Interviewer: A leucine midway along a helix, flanked by charged side chains, marks the site on our target, a NusG-like N-terminal domain-containing protein from Ignavibacteria.

The target sequence is: MQNIEYEKAKRLNDISNGNKAWFALYTKSRSEFKAAEQIHSAGVEYYLPVITKIRQWSDRKKKISEPLIRGYIFIFANEKERLLSLEQYSVVRCVTERGKAARIPEWQIDNLKKMLNTQSDVLVKEGLVPGVKIRIKEGPFEGVIGTLQEIDNQKTLAVSIDLLNRSVITYLSKESIIEIIKD

The starting 64-residue minibinder is: MKKFTKKEIDAILNDPDVEFMTEMLKHAAENGEHYEKLEKAWKSKKFRKAIKRLFEFLEEFNEQ

Folding the sequences together gives this model.
């Protein structure tokens, strides 16, 4: 009976098109942009954070875009899309936590997008930055949720991708209006 | 657009590799269980071929 095959196909289709989440993929050496192109061609939504640097080339200067967090690319994917991304030549593996594909909270990805869209002069550091959790209410990074640290009368804003144990840090202007967030 | 015969549909839907994928996807949807087993299976060309046939069929199934 075709109804049994139809119901099986429908169930498989529903499972395959489940809810999307953010994942981090580890890429081959210096292949982050190639991975982005391959993932894009496979129809999978991705985010590759980049920074622009100016390089001296003999007697001229060039703007060069480089991956902010080398060796990683983020995807917004269900399981079908995650597996299709893992097939790509420049993709090595999905980042896991306790044997499972680790999900990245969307707000951490959003923080990074907002910070890099506003300013590209940032410092990437291994580890998480201790400090007071805040939300930027007004100012250059409005809407960012991050960690405030103040050392020697200088305020810094740090956002993190906790899964990767990486922080992205920038100076926070004194004109910024912040709200302290209680956990 | 590729059409699948009834024999081809039966072969795809009853392939042991498709059945394994189905169980892994169910566990992934629930708690992400069996991700290591799924990624190990994904290294197999035979497994990928079977699953790509499934995905190809499901794309046509969705276009109806």
């Amino acid at each position: 009976m075709q109804n049994i095959e139809y119901e099986k196909a429908k169930r498989l289709n529903d499972i395959s098109n489940g809810n999307k989440a953010w994942f981090a993929l580890y890429t081959k050496s210096r292949s982050e942009f190639k991975a982005a192109e391959q993932i894009h061609s496979a129809g999978v939504e991705y985010y590759l954070p980049v920074i622009t640097k100016i390089r001296q080339w003999s007697d001229r200067k060039k703007k060069i875009s480089e991956p902010l967090i080398r060796g990683y690319i983020f995807i917004f994917a269900n399981e079908k899309e995650r597996l299709l991304s893992l097939e790509q030549y420049s993709v090595v593996r999905c980042v896991t936590e306790r044997g499972k594909a680790a999900r990245i909270p969307e707000w951490q990805i959003d923080n990074l997008k907002k910070m890099l869209n506003t300013q590209s002069d940032v410092l990437v550091k291994e580890g998480l930055v201790p400090g007071v959790k805040i939300r930027i209410k007004e100012g250059p990074f409005e809407g960012v949720i991050g960690t405030l640290q103040e050392i020697d009368n200088q305020k810094t804003l740090a956002v993190s991708i906790d899964l990767l144990n990486r922080s992205v840090i920038t100076y926070l202007s004194k004109e910024s209006i912040i709200e302290i967030i209680k956990d | 657009m590729k059409k699948f015969t009834k024999k081809e549909i039966d072969a795809i839907l009853n392939d042991p590799d498709v059945e394994f994928m189905t169980e892994m996807l169910k566990h992934a949807a629930e708690n992400g269980e069996h991700y290591e087993k799924l990624e190990k299976a994904w290294k197999s060309k035979k497994f990928r071929k079977a699953i790509k046939r499934l995905f190809e069929f499901l794309e046509e199934f969705n276009e109806q």

How should we read the comparisons?

Designer: Every structure and outcome here is a computed prediction, untested by experiment. Each round edits the best design so far, called the template, and is judged against it.

Interviewer: Round one combines E39F, F55Q and F61K. Do they impair binding?

Designer: Yes, predicted binding is severely impaired. In the template, binder Glu39 forms a salt bridge with target Arg82, Phe55 rests on target Lys80, and Phe61 nestles among target Tyr6, Ala9, Lys10 and Asn13. The variant has no reliable placement, and the three edits cannot be separated here.

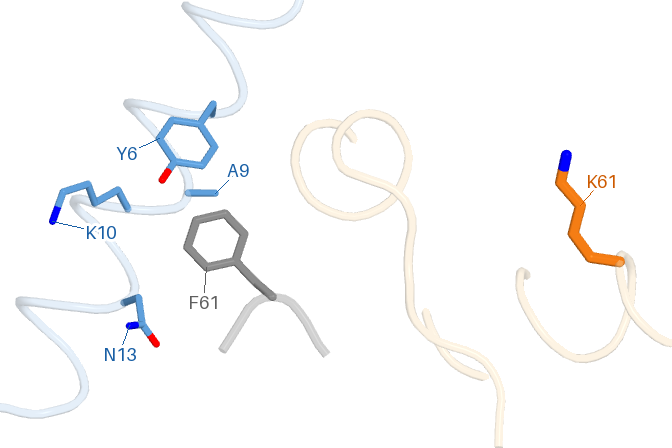
F61K overlaid on the earlier pose, with the old side chain gray, the new one orange, and target Tyr6, Ala9, Lys10 and Asn13 blue. Only one of the repeated predictions is pictured each time, with dashes for its possible hydrogen bonds; the text counts only contacts that most of the models share.

Interviewer: Does F61E alone gain or lose affinity?

Designer: It loses a great deal of predicted affinity, leaving no convincing complex. The ring on the binder's fourth helix probably covers nonpolar parts of those four target residues, where a charge would be costly to bury.

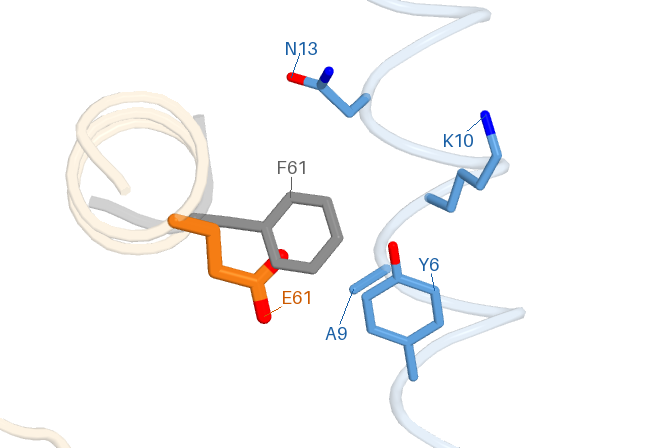
F61E overlaid on the earlier pose, beside target Tyr6, Ala9, Lys10 and Asn13.

Interviewer: Does the T22Q variant bind less well than the template?

Designer: Yes, far less well in the prediction. Thr22, on the binder's second helix, lies against target Leu12. The longer glutamine may not fit this template, but without a dependable pose that is conjecture.

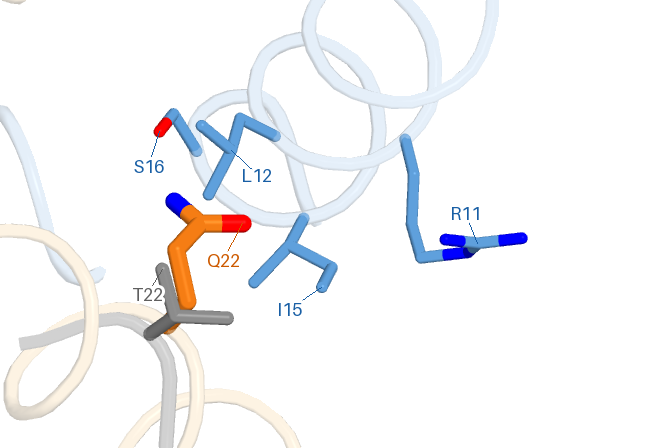
T22Q overlaid on the earlier pose, near target Arg11, Leu12, Ile15 and Ser16.

Interviewer: Is L13E with A28Q and E39I an upgrade?

Designer: No, a large predicted downgrade, with no clear binding mode. In the template, binder Leu13 leans on target Glu5 and Lys8, and binder Ala28 on target Glu79. A glutamate near Glu5 could be repelled, and isoleucine cannot keep the bridge to target Arg82, but any of the edits may contribute.

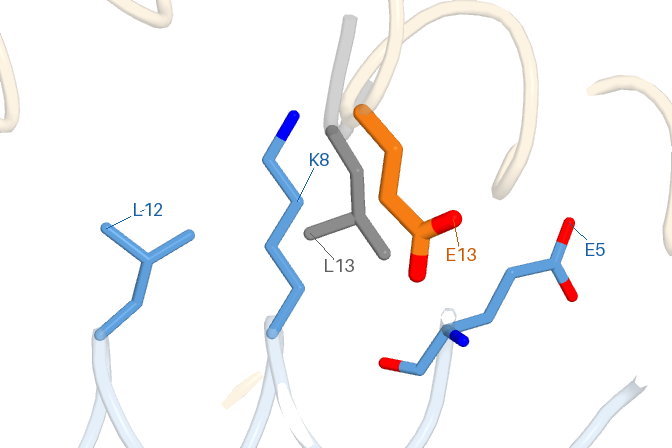
L13E overlaid on the earlier pose, near target Glu5, Lys8 and Leu12.

Interviewer: What is the expected effect of K26E?

Designer: It is expected to enhance binding. Lys26, on the binder's second helix, only grazes target Ile15. Glutamate settles against that residue and forms a salt bridge with target Arg11, so the charge reversal plausibly suits this patch. Other contacts shift too, with binder Val18 and Leu54 reaching target Leu12. This becomes the template.

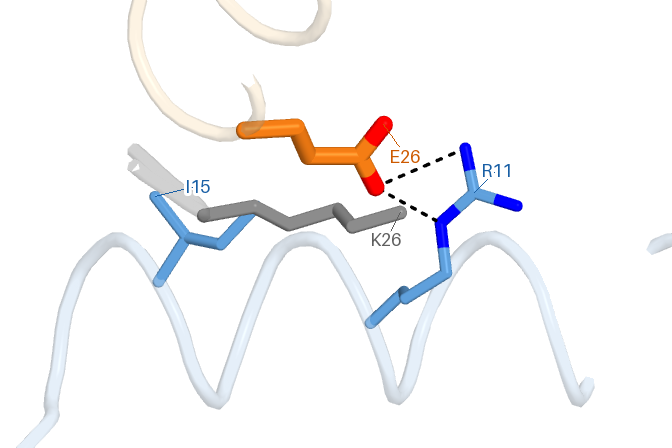
K26E with target Arg11 and Ile15.

Interviewer: Does W42D impair binding?

Designer: Yes, modelled binding is badly impaired. Trp42, on the binder's third helix, covers target Leu83, Leu86 and Glu87 and hydrogen-bonds to the Leu83 backbone. Aspartate offers neither that broad surface nor the hydrogen donor, which may be why no credible pose emerges.

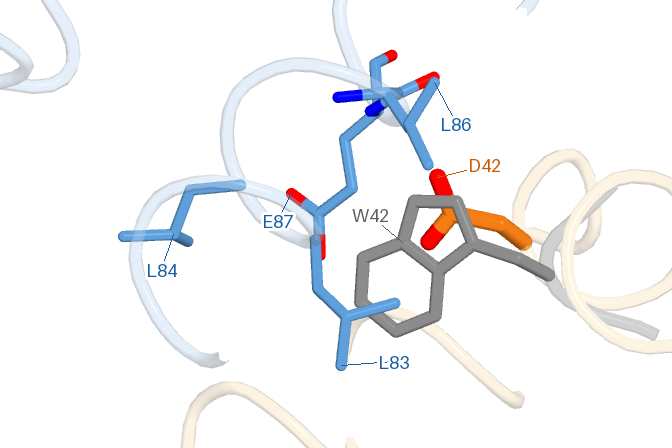
W42D with target Leu83, Leu84, Leu86 and Glu87.

Interviewer: Does N14K gain or lose affinity?

Designer: Predicted affinity drops sharply. Asn14, on the binder's first helix, hydrogen-bonds to target Lys8, whereas lysine merely brushes target Glu5. Binder Leu13 also loses its packing against Lys8. Swapping a hydrogen-bond partner for a like charge may loosen this edge.

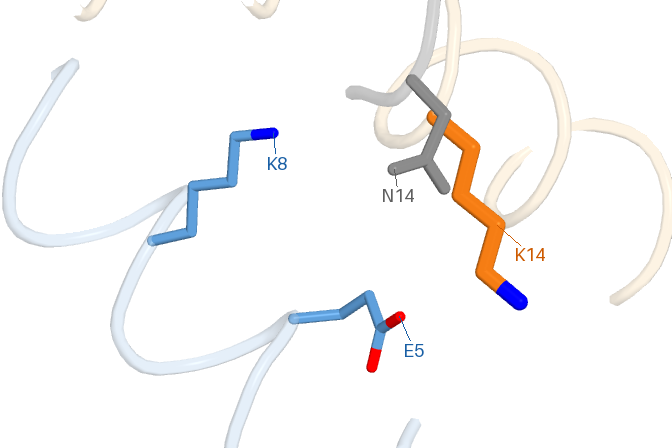
N14K with target Glu5 and Lys8.

Interviewer: Does the F61V variant bind less well?

Designer: Yes, it is predicted to bind much less well. Valine makes no lasting contact where the ring meets the target helix, and binder Leu13, Asn14 and Val18 lose contacts too. Being nonpolar is apparently insufficient without phenylalanine's reach.

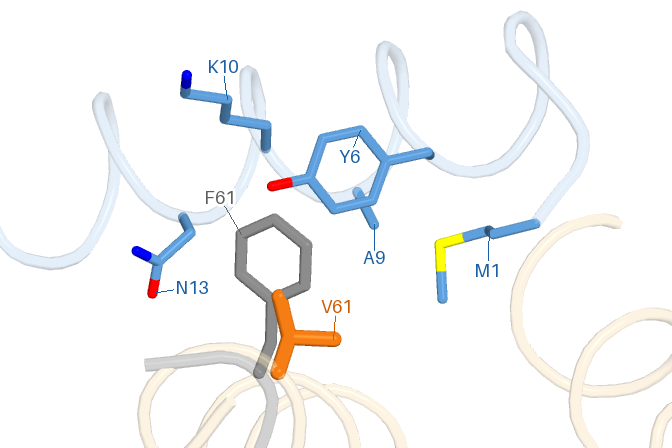
F61V with target Met1, Tyr6, Ala9, Lys10 and Asn13.

Interviewer: Is A29D an upgrade?

Designer: Yes, a predicted upgrade, and it joins the template. Ala29, on the binder's second helix, skims target Lys100, while aspartate skims target Arg98 and Gly99. Such faint contacts do not explain the gain, although an acid may suit this positively charged loop.

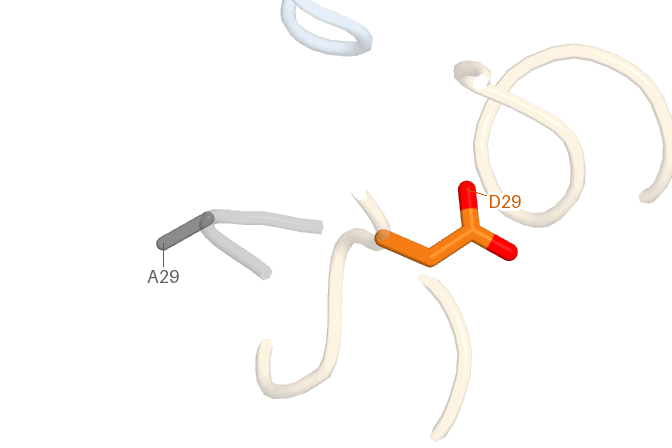
A29D, with the old binder overlaid on the new pose and no target residue close enough to draw.

Interviewer: What should we expect from D10S, G32P and F55W together?

Designer: Stronger predicted binding, so all three carry forward. Binder Asp10 sits near the like-charged target Glu5, and serine replaces that with a hydrogen bond. Binder Pro32, like the glycine, hardly meets the target loop around Gly99. Binder Phe55 contacts target Ser16 and Lys80; tryptophan keeps Lys80, hydrogen-bonds to Ser16 and extends onto target Leu83 and Leu84. Less repulsion and wider coverage could both help, but no edit is isolated.

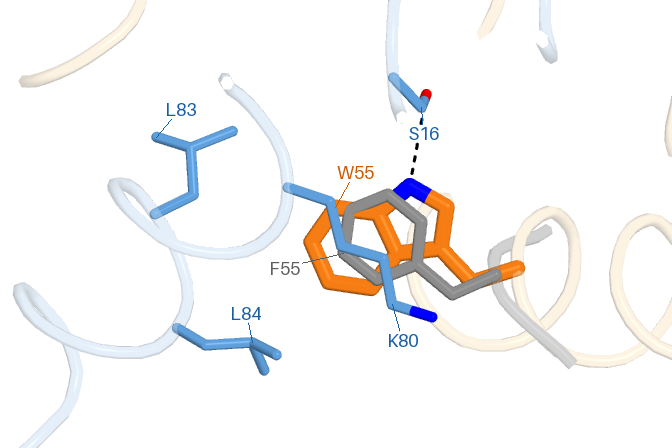
F55W with target Ser16, Lys80, Leu83 and Leu84.

Interviewer: Do T22L, E26A and W55R impair binding?

Designer: Yes, computed binding suffers heavily, and the placement is uncertain. Binder Thr22 has only glancing contacts in this template, so leucine's effect is unclear. Alanine cannot pair with target Arg11, and arginine would put a positive charge by target Lys80 and two leucines. Their shares of the loss are unknown.

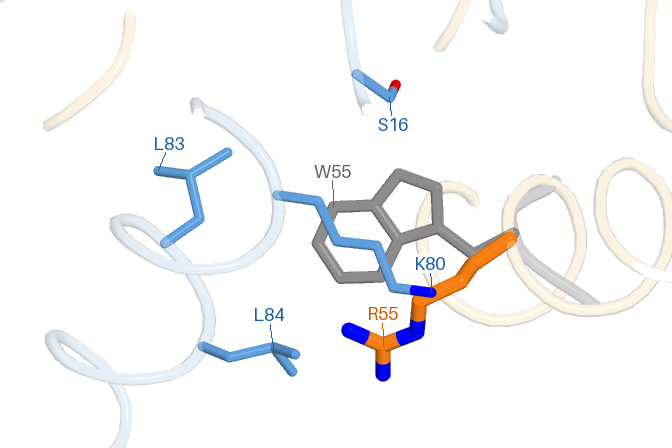
W55R overlaid on the earlier pose, near target Ser16, Lys80, Leu83 and Leu84.

Interviewer: Does W42F gain or lose affinity?

Designer: It loses substantial predicted affinity. Phenylalanine still meets target Leu83 and touches target Glu87, but gives up tryptophan's backbone hydrogen bond and its packing against target Leu86. Together with W42D, this suggests the site wants both the size and the NH of the indole ring.

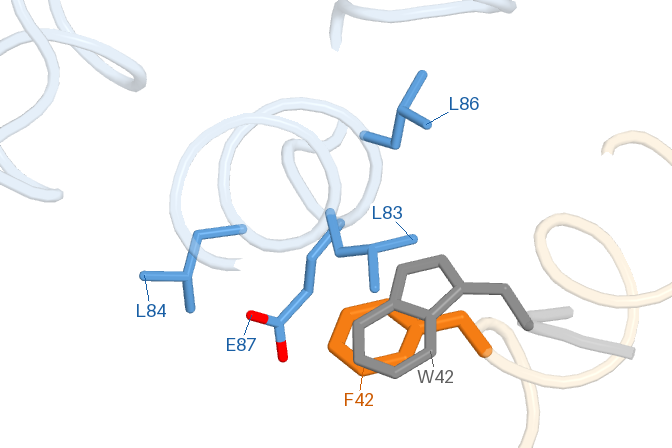
W42F with target Leu83, Leu84, Leu86 and Glu87.

Interviewer: On the current template, does T22Q bind less well?

Designer: No, it is predicted to bind better, and it is kept. Glutamine rests on target Leu12, which threonine now scarcely reaches, while binder Leu58 loses its Leu12 contact. The same edit fares very poorly in round three, so the intervening edits presumably change its setting. The contacts do not reveal how.

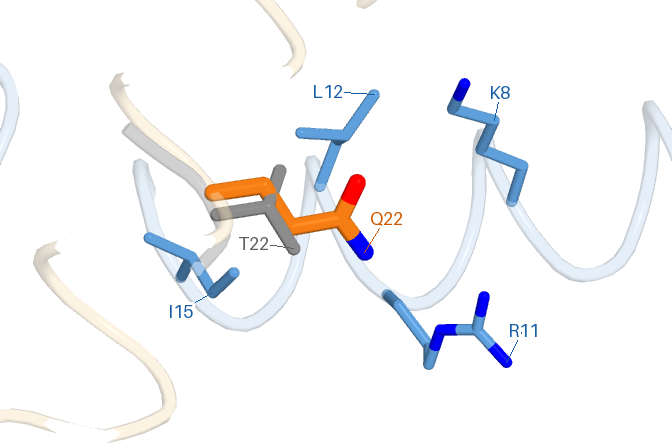
T22Q with target Lys8, Arg11, Leu12 and Ile15.

Interviewer: Is E19T with P32L and W55E an upgrade?

Designer: No, a steep predicted downgrade with no trustworthy pose. In the template, binder Glu19 pairs with target Lys8, and binder Pro32 now sits against target Gly99. Losing that salt bridge, replacing the rigid proline or taking the tryptophan off the target leucines could each matter.

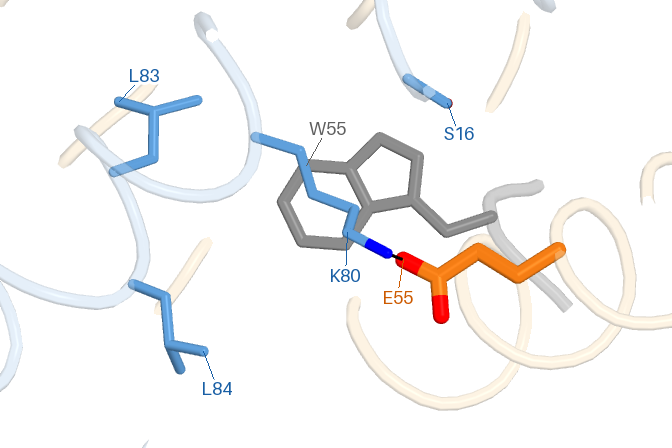
W55E overlaid on target Ser16, Lys80, Leu83 and Leu84.

Interviewer: What is the expected effect of W42M, W55D and L58N?

Designer: They are expected to diminish binding greatly. Both tryptophans around target Leu83 go, along with the leucine against target Asn13, and no well-defined complex remains. Lost nonpolar surface is a likely collective cause.

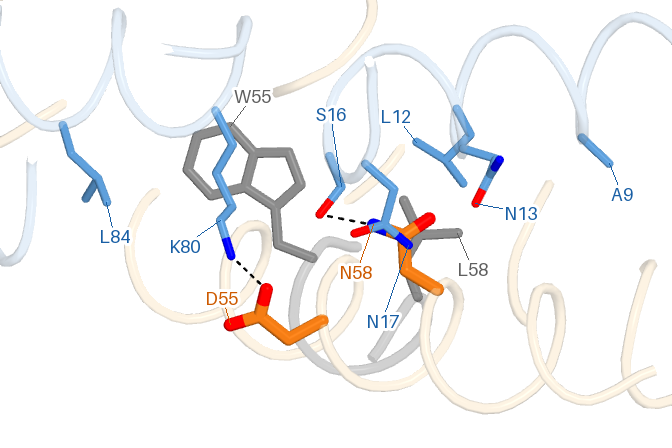
L58N and W55D with target Ala9, Leu12, Asn13, Ser16, Asn17, Lys80 and Leu84.

Interviewer: Which design is best overall?

Designer: The one carrying D10S, T22Q, K26E, A29D, G32P and F55W, predicted to bind far better than the start. Its interface is confidently modelled, and there its Asp29 forms a salt bridge with target Lys100.

Its sequence is: MKKFTKKEISAILNDPDVEFMQEMLEHADENPEHYEKLEKAWKSKKFRKAIKRLWEFLEEFNEQ

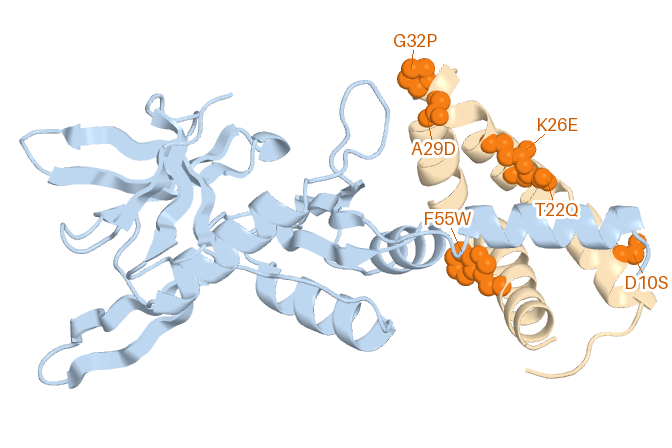
The final complex, with the target pale blue, the binder pale orange and side chains that differ from the start as orange spheres.

Interviewer: What does this target want from a binder?

Designer: The predictions favor large aromatic anchors: binder Trp42 on target Leu83 and Leu86, and binder Phe61 against target Tyr6, Ala9 and Lys10. Binder Trp55 covers target Leu83 and Leu84, though its support comes only from combined edits. Around these, they favor acids at binder positions 26 and 29, facing target Arg11 and Lys100, and asparagine over lysine at 14. Glutamine at 22 helps only in the later setting. They argue against shrinking or charging the anchors, and against placing lysine beside the target's positive residues.